User: The target is tubulin-specific chaperone A from Alveolata: MPLDPALKQLQIKVGAAKRTKKEYEAYVKEEGTQRSKIDAMRTTGEEEADIKKQMEVLNDTLTVLPDARHRLQKYATELRDFLAESHQEVPVVEGEDPEVQIILEARQLLREVDQTLGTQTAEEEPAEDVAGTGGTADVGDF

The starting antibody Fv, with heavy (HC) and light (LC) chains each numbered sequentially: VH: QVQLQESGPGLVKPSQTLSLTCSFSGFSLSSRYMSAGWIRQPSGKGLEWLAHIDFYDKKYYNPSLKSRLTISKDTSKNQVSLKITSVTAADTAVYFCARILNPSRSLGSWGQGTLVTVSS VL: DIQMTQSTSSLSASVGDRVTITCRASQSILGDLNWYQQKPGKAVKLLIYWADNLESGVPSRFSGSGSGTDYTLTISSLQQEDFATYFCQQGLDDTFTFGQGTKLEIK

Here is the predicted structure of the unmutated complex.
Amino acid sequence: MPLDPALKQLQIKVGAAKRTKKEYEAYVKEEGTQRSKIDAMRTTGEEEADIKKQMEVLNDTLTVLPDARHRLQKYATELRDFLAESHQEVPVVEGEDPEVQIILEARQLLREVDQTLGTQTAEEEPAEDVAGTGGTADVGDF
Amino acid sequence: QVQLQESGPGLVKPSQTLSLTCSFSGFSLSSRYMSAGWIRQPSGKGLEWLAHIDFYDKKYYNPSLKSRLTISKDTSKNQVSLKITSVTAADTAVYFCARILNPSRSLGSWGQGTLVTVSS
Amino acid sequence: DIQMTQSTSSLSASVGDRVTITCRASQSILGDLNWYQQKPGKAVKLLIYWADNLESGVPSRFSGSGSGTDYTLTISSLQQEDFATYFCQQGLDDTFTFGQGTKLEIK
């Protein structure tokens, strides 16, 4: 059965934010890997020309990171605003309704994004554990 | 300057598998945020995205064609490939590969395209 | 699956004209809209990304605007080399969906 338009829109916003979070984290991990490689090359005394080439790879990563961070913030903001404009549906305890599951996923994702970006929850202790990991990283449900 | 070149068979018979290869120069798939994809254009018609692969190897397929498509990346050869099984005349098109720029998800560099004709 | 619609398939204009090409998404795409130029015999060229960012090397007579579901590409003073087909494309979800294209012809 096709989803109602509002739920479908929520699924797409959750998917976009989730994908963008994974991309940002991948860039951060790649930065770390590249820095470790450069440190190792210096320790083993590799050619300065080769080290310079690896530094250029690192600089490419550093150029992308601000844009990736900004995009994640934008998608998280749009998802947060969409949830606030929708019915403020308090999830029922049973959570079997697909709408309840996607709302719970969205709230968990926003908490994870805040932690990843160090924005809202850095000064406050997290109130709750992350309940689940969310859906697959694959092409999302239609 | 990133450059892309499509390579394909030109002519394929119905029911066979169409194999396409995109070769990159001026950029390495192994050490970059290179995402790449395939787009086709039947004569006189619009552009249809087929598939793409992200730099962390996640694959995305056009849902209407997903069962027939396989995309792969070979970083040692700096190549991205697409296979389309069980081809028909409807698969006759110019096939493009393109570099996907993240995070914008724009197609920043395109190959010139290669015509594939499905005919008995 | 976000649908992209370019309601005008063909447009005639004269050199020097201001031209607008429109693109509509089936739902809000948050400005994740890109514009491309396709000329016969040439590689497809990215013009605008994220609705209003001009790609490097693209002449300043091109500009983009829009938000939510409605987007436009504007050529402020049409040049002879601007004969082409123009496509919009969304990059928000897991798919890349193109509009049908708008062919720009000189009168």
């Amino acid at each position: 059965m096709p989803l109602d338009p509002a739920l479908k829109q929520l699924q797409i916003k959750v998917g976009a934010a989730k994908r963008t979070k994974k991309e940002y984290e991948a860039y951060v991990k790649e930065e770390g890997t590249q820095r470790s490689k450069i440190d190792a090359m210096r320790t083993t005394g590799e050619e300065e020309a080769d080290i310079k080439k690896q530094m250029e790879v690192l600089n490419d990563t550093l150029t992308v990171l601000p844009d990736a961070r900004h995009r994640l913030q934008k998608y998280a903001t749009e998802l947060r605003d969409f949830l606030a404009e929708s019915h403020q549906e308090v999830p029922v305890v049973e959570g079997e309704d697909p709408e309840v599951q996607i709302i719970l996923e969205a709230r968990q994702l926003l908490r994870e994004v805040d932690q990843t970006l160090g924005t809202q929850t850095a000064e406050e202790e997290p109130a709750e554990d992350v309940a689940g990991t969310g859906g697959t990283a694959d092409v999302g449900d239609f | 300057q990133v450059q892309l070149q499509e390579s394909g068979p030109g002519l394929v018979k119905p029911s066979q598998t169409l194999s396409l290869t995109c070769s990159f120069s001026g950029f390495s798939l192994s050490s970059r945020y290179m995402s790449a994809g395939w787009i086709r254009q039947p004569s006189g018609k619009g552009l249809e995205w087929l598939a793409h692969i992200d730099f962390y190897d996640k694959k995305y397929y056009n849902p209407s064609l997903k069962s027939r498509l396989t995309i792969s990346k070979d970083t040692s050869k700096n190549q991205v490939s697409l296979k389309i099984t069980s081809v028909t005349a409807a698969d006759t098109a110019v096939y493009f590969c393109a570099r996907i720029l993240n995070p914008s998800r724009s197609l920043g560099s395109w190959g010139q395209g290669t015509l594939v004709t499905v005919s008995s | 699956d976000i649908q992209m619609t370019q309601s005008t398939s063909s447009l005639s204009a004269s050199v020097g004209d201001r031209v607008t090409i429109t693109c509509r998404a089936s739902q809000s795409i948050l400005g994740d809209l890109n514009w491309y130029q396709q000329k016969p015999g040439k590689a497809v060229k990215l013009l605008i990304y994220w609705a209003d960012n001009l790609e490097s090397g693209v002449p300043s007579r091109f500009s983009g605007s829009g938000s939510g579901t409605d987007y436009t590409l504007t050529i402020s003073s049409l040049q002879q080399e601007d004969f082409a087909t123009y496509f919009c494309q969304q990059g928000l979800d897991d798919t890349f969906t193109f509009g049908q294209g708008t062919k720009l012809e000189i009168k």

All structures and binding effects here are computed, not measured.

Should LC L30->Y bind worse than the starting template?

Expert: Yes, it is predicted to bind worse. In CDR-L1, the leucine rests against target Y75 and E78, and its backbone hydrogen-bonds to K74. Tyrosine may be too bulky, but the variant cannot be placed reliably.

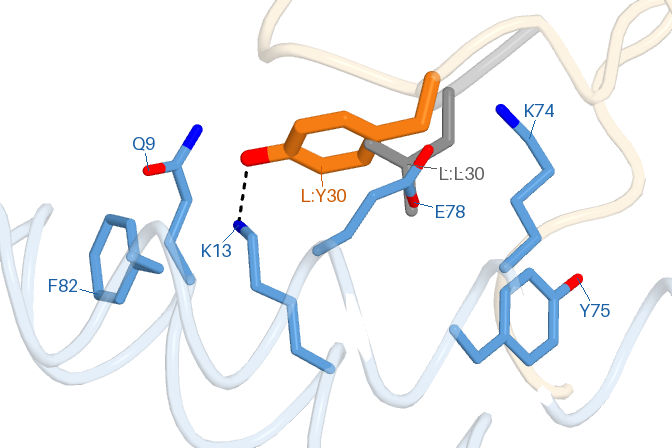
LC L30->Y near target K74, Y75 and E78, with the old side chain gray, the new one orange and target residues blue. These views use one predicted model apiece and draw its polar contacts as dashes; a bond that most other predictions lack is treated as absent in the text.

User: Does HC P103->K leave binding unchanged?

Expert: No, predicted binding goes down. This CDR-H3 proline lies against target D67 and A68. Lysine's placement is uncertain; the loop may need proline's compact rigidity.

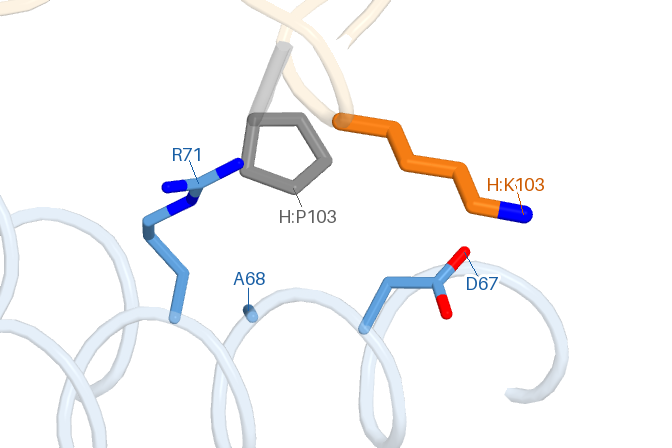
HC P103->K overlaid on the template's pose, near target D67, A68 and R71.

User: Would ordering HC R105->W give me a better binder?

Expert: No, a worse one is expected. The CDR-H3 arginine lies against target R19, despite their like charges, and forms a salt bridge with E23. Tryptophan cannot supply that bridge, and its own contacts are unresolved.

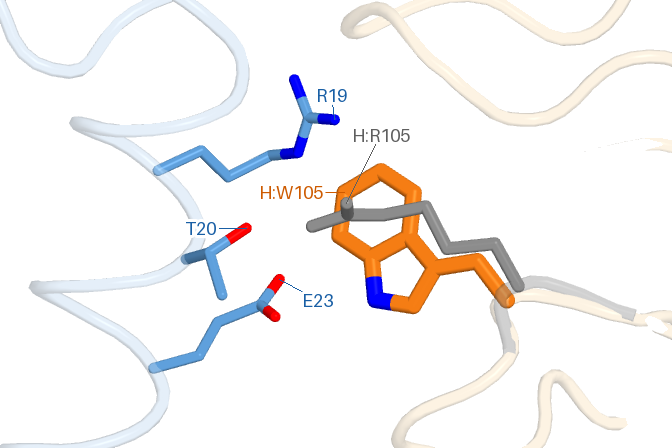
HC R105->W overlaid on the template's pose, near target R19 and E23.

User: Does HC Y33->F strengthen the hold on the target?

Expert: Yes, predicted binding strengthens, and this becomes the template. The CDR-H1 ring keeps target E30 and adds Y27 and T61, perhaps settling closer without its hydroxyl. HC Y56 also gains contact with target K22.

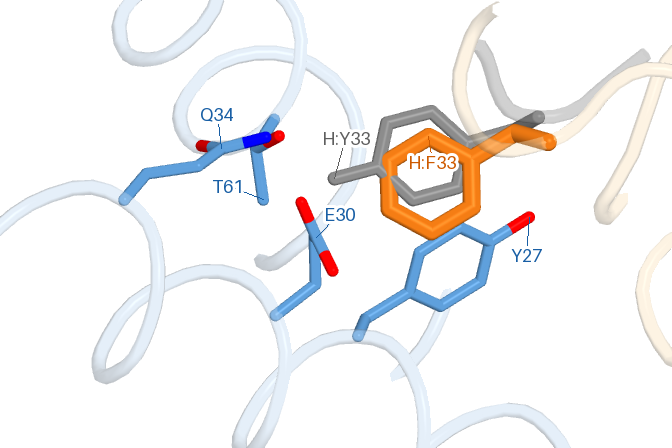
HC Y33->F near target Y27, E30 and T61.

User: Say we add HC Y56->F. Gain, loss, or no real change?

Expert: A predicted gain, carried forward. This CDR-H2 ring gives up a hydrogen bond to the backbone of target K22 but still covers K22, E23 and A26. That suggests packing matters more here than the hydroxyl.

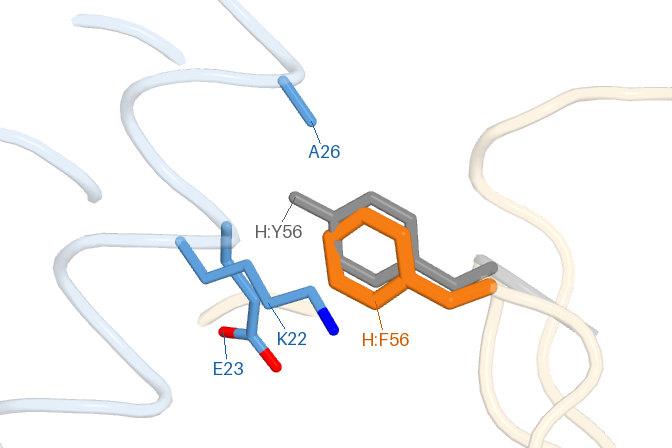
HC Y56->F near target K22, E23 and A26.

User: Should LC D32->M bind worse than the template?

Expert: Yes, far worse in the prediction. The CDR-L1 aspartate forms a salt bridge with target R71 and a hydrogen bond with Y75. No dependable structure emerges, but uncharged methionine probably replaces neither.

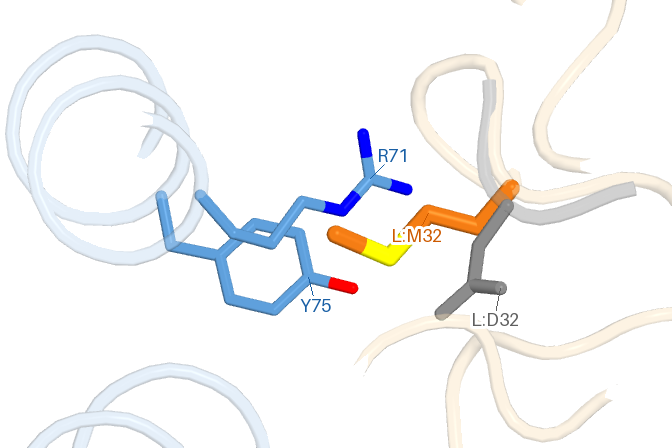
LC D32->M overlaid on the template's pose, near target R71 and Y75.

User: Is binding unchanged by HC F55->K?

Expert: No, computed binding falls sharply. In CDR-H2, phenylalanine presses against target E23 and Y27, whereas lysine finds no lasting partner despite the nearby glutamates. HC F33 also loses target E30. This patch seems to favor a ring over a complementary charge.

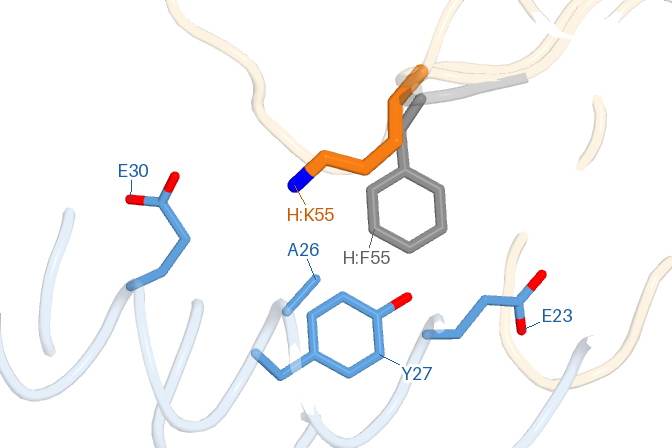
HC F55->K near target E23, Y27 and E30.

User: Would LC S28->Y give me a better binder?

Expert: No, a far worse one is predicted. The CDR-L1 serine only grazes target Q9 and K13, and tyrosine only brushes K13 and E78. These contacts do not explain so large a loss.

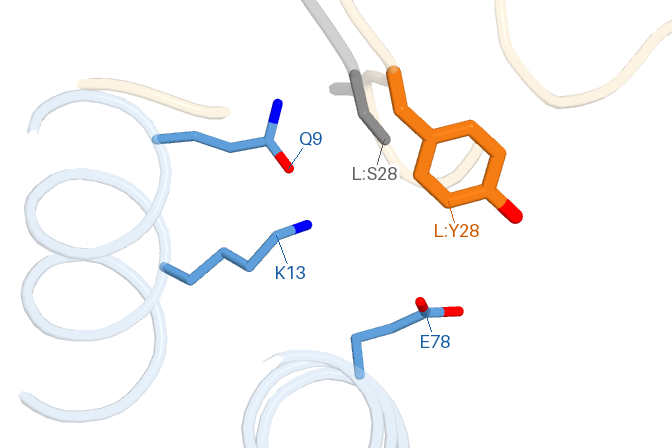
LC S28->Y near target Q9, K13 and E78.

User: Does LC L30->I tighten the grip?

Expert: No, modelled binding stays roughly where it was, so the template keeps leucine. Isoleucine retains target Y75 and E78 and adds a backbone hydrogen bond to K74. Given tyrosine's result, a medium aliphatic side chain appears to suit this site.

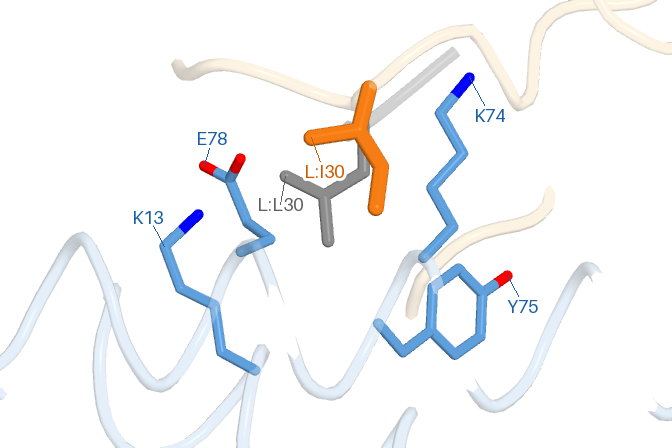
LC L30->I near target K74, Y75 and E78.

User: Say we introduce HC K58->D/LC L92->V. Gain, loss, or no real change?

Expert: A predicted gain, and both mutations enter the template. In CDR-H2, lysine has no stable partner, while aspartate pairs with the positive target K22. In CDR-L3, the smaller valine loses target A16 and Y75 but keeps I12 and a backbone hydrogen bond to R19. LC Q27 and S28 also gain contacts with target K8 and Q9, respectively. Neither mutation is tried alone, so the credit cannot be divided.

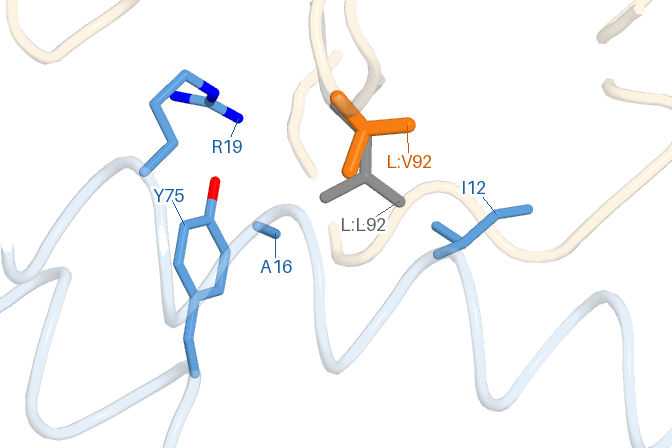
LC L92->V near target I12, A16, R19 and Y75.

User: Should LC Q27->V bind worse than this template?

Expert: No, about the same is expected, and glutamine stays. Both side chains reach target K8 and I12 from CDR-L1, so the amide seems dispensable.

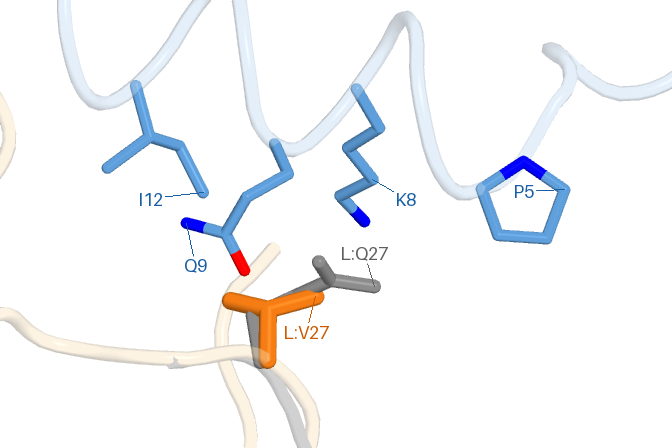
LC Q27->V near target K8 and I12.

User: Does HC R105->S leave binding as it is?

Expert: No, predicted binding drops. Serine swaps the like-charge contact with target R19 for a hydrogen bond, but loses the packing there. LC L30 and D32 also lose hydrogen bonds to target R71 and Y75. Since tryptophan fares worse too, arginine's long, flexible shape may matter.

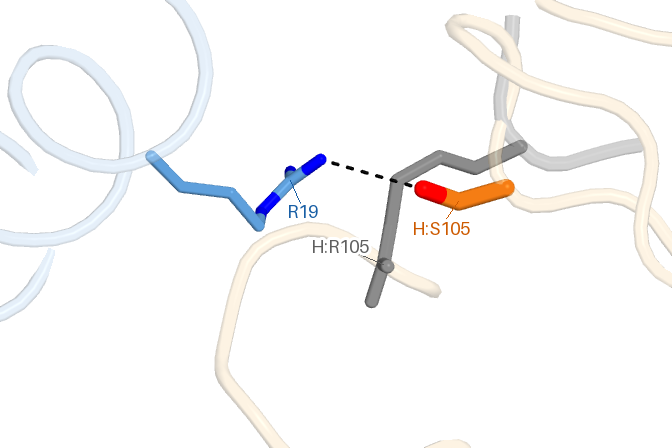
HC R105->S near target R19.

User: Would ordering HC N102->F get me a better binder?

Expert: No, an equivalent one is predicted, so the template stands. The CDR-H3 asparagine skims target E23, Y27 and V64; phenylalanine packs against all three and A68. Other contacts shift, with HC R32 trading its salt bridge to target E30 for one to D60, so gains and losses may cancel.

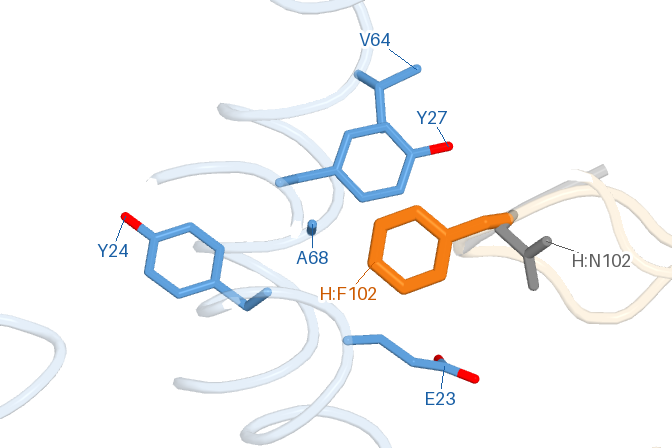
HC N102->F near target E23, Y27, V64 and A68.

User: Does LC W50->Y strengthen binding?

Expert: No, computed binding weakens. The CDR-L2 tryptophan spans target D67 and R71. Tyrosine keeps R71 and hydrogen-bonds to it but loses D67, suggesting that the broader ring is worth more.

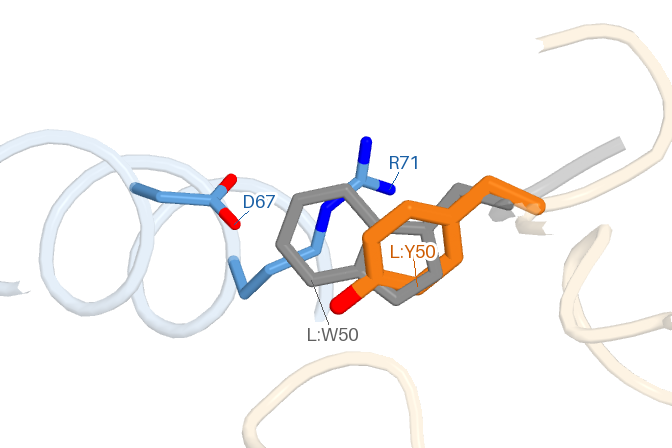
LC W50->Y near target D67 and R71.

User: Say we make HC F56->E. Gain, loss, or no real change?

Expert: A predicted loss. Glutamate forms a salt bridge with target K22 but gives up E23 and A26, while HC F55 shifts off target Y27. The charge pair apparently cannot replace the aromatic packing.

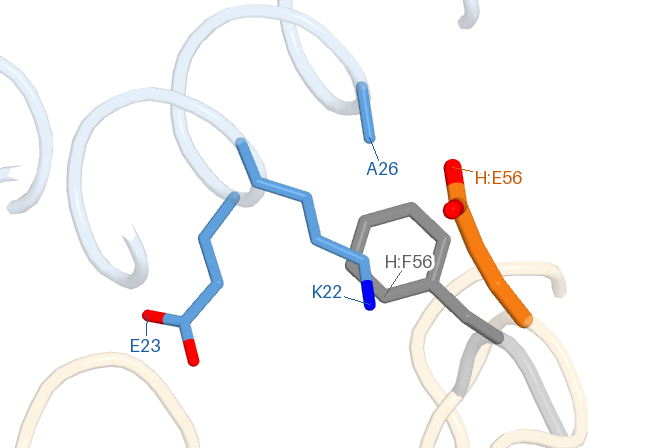
HC F56->E near target K22, E23 and A26.

User: Which design is best overall?

Expert: The one with HC Y33->F/Y56->F/K58->D and LC L92->V, which is predicted to bind far better than the start: VH: QVQLQESGPGLVKPSQTLSLTCSFSGFSLSSRFMSAGWIRQPSGKGLEWLAHIDFFDDKYYNPSLKSRLTISKDTSKNQVSLKITSVTAADTAVYFCARILNPSRSLGSWGQGTLVTVSS VL: DIQMTQSTSSLSASVGDRVTITCRASQSILGDLNWYQQKPGKAVKLLIYWADNLESGVPSRFSGSGSGTDYTLTISSLQQEDFATYFCQQGVDDTFTFGQGTKLEIK

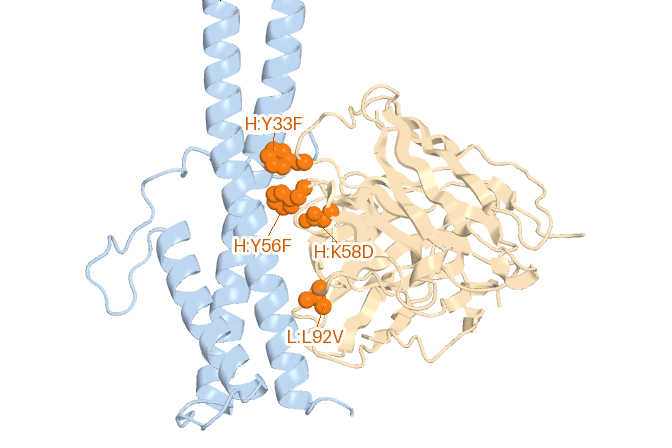
The final complex, target pale blue and binder pale orange, with side chains that differ from the start as orange spheres.

User: What does this target want from a binder?

Expert: The predictions favor rings laid against its helices, even where those helices are charged. That means phenylalanine at HC 33, 55 and 56 along target K22 to E30, tryptophan at LC 50 over target D67 and R71, and proline at HC 103. They also favor aspartate at LC 32 near target R71 and Y75, leucine or isoleucine at LC 30, and arginine at HC 105. Aspartate at HC 58 and valine at LC 92 are supported only as a pair, while LC 27 tolerates valine and HC 102 phenylalanine without clear benefit.

They argue against charged replacements for the rings at HC 55 and 56, tyrosine at LC 28, 30 or 50, and a nonpolar replacement for LC D32. A new hydrogen bond or salt bridge often fails to improve predicted binding when it costs existing packing.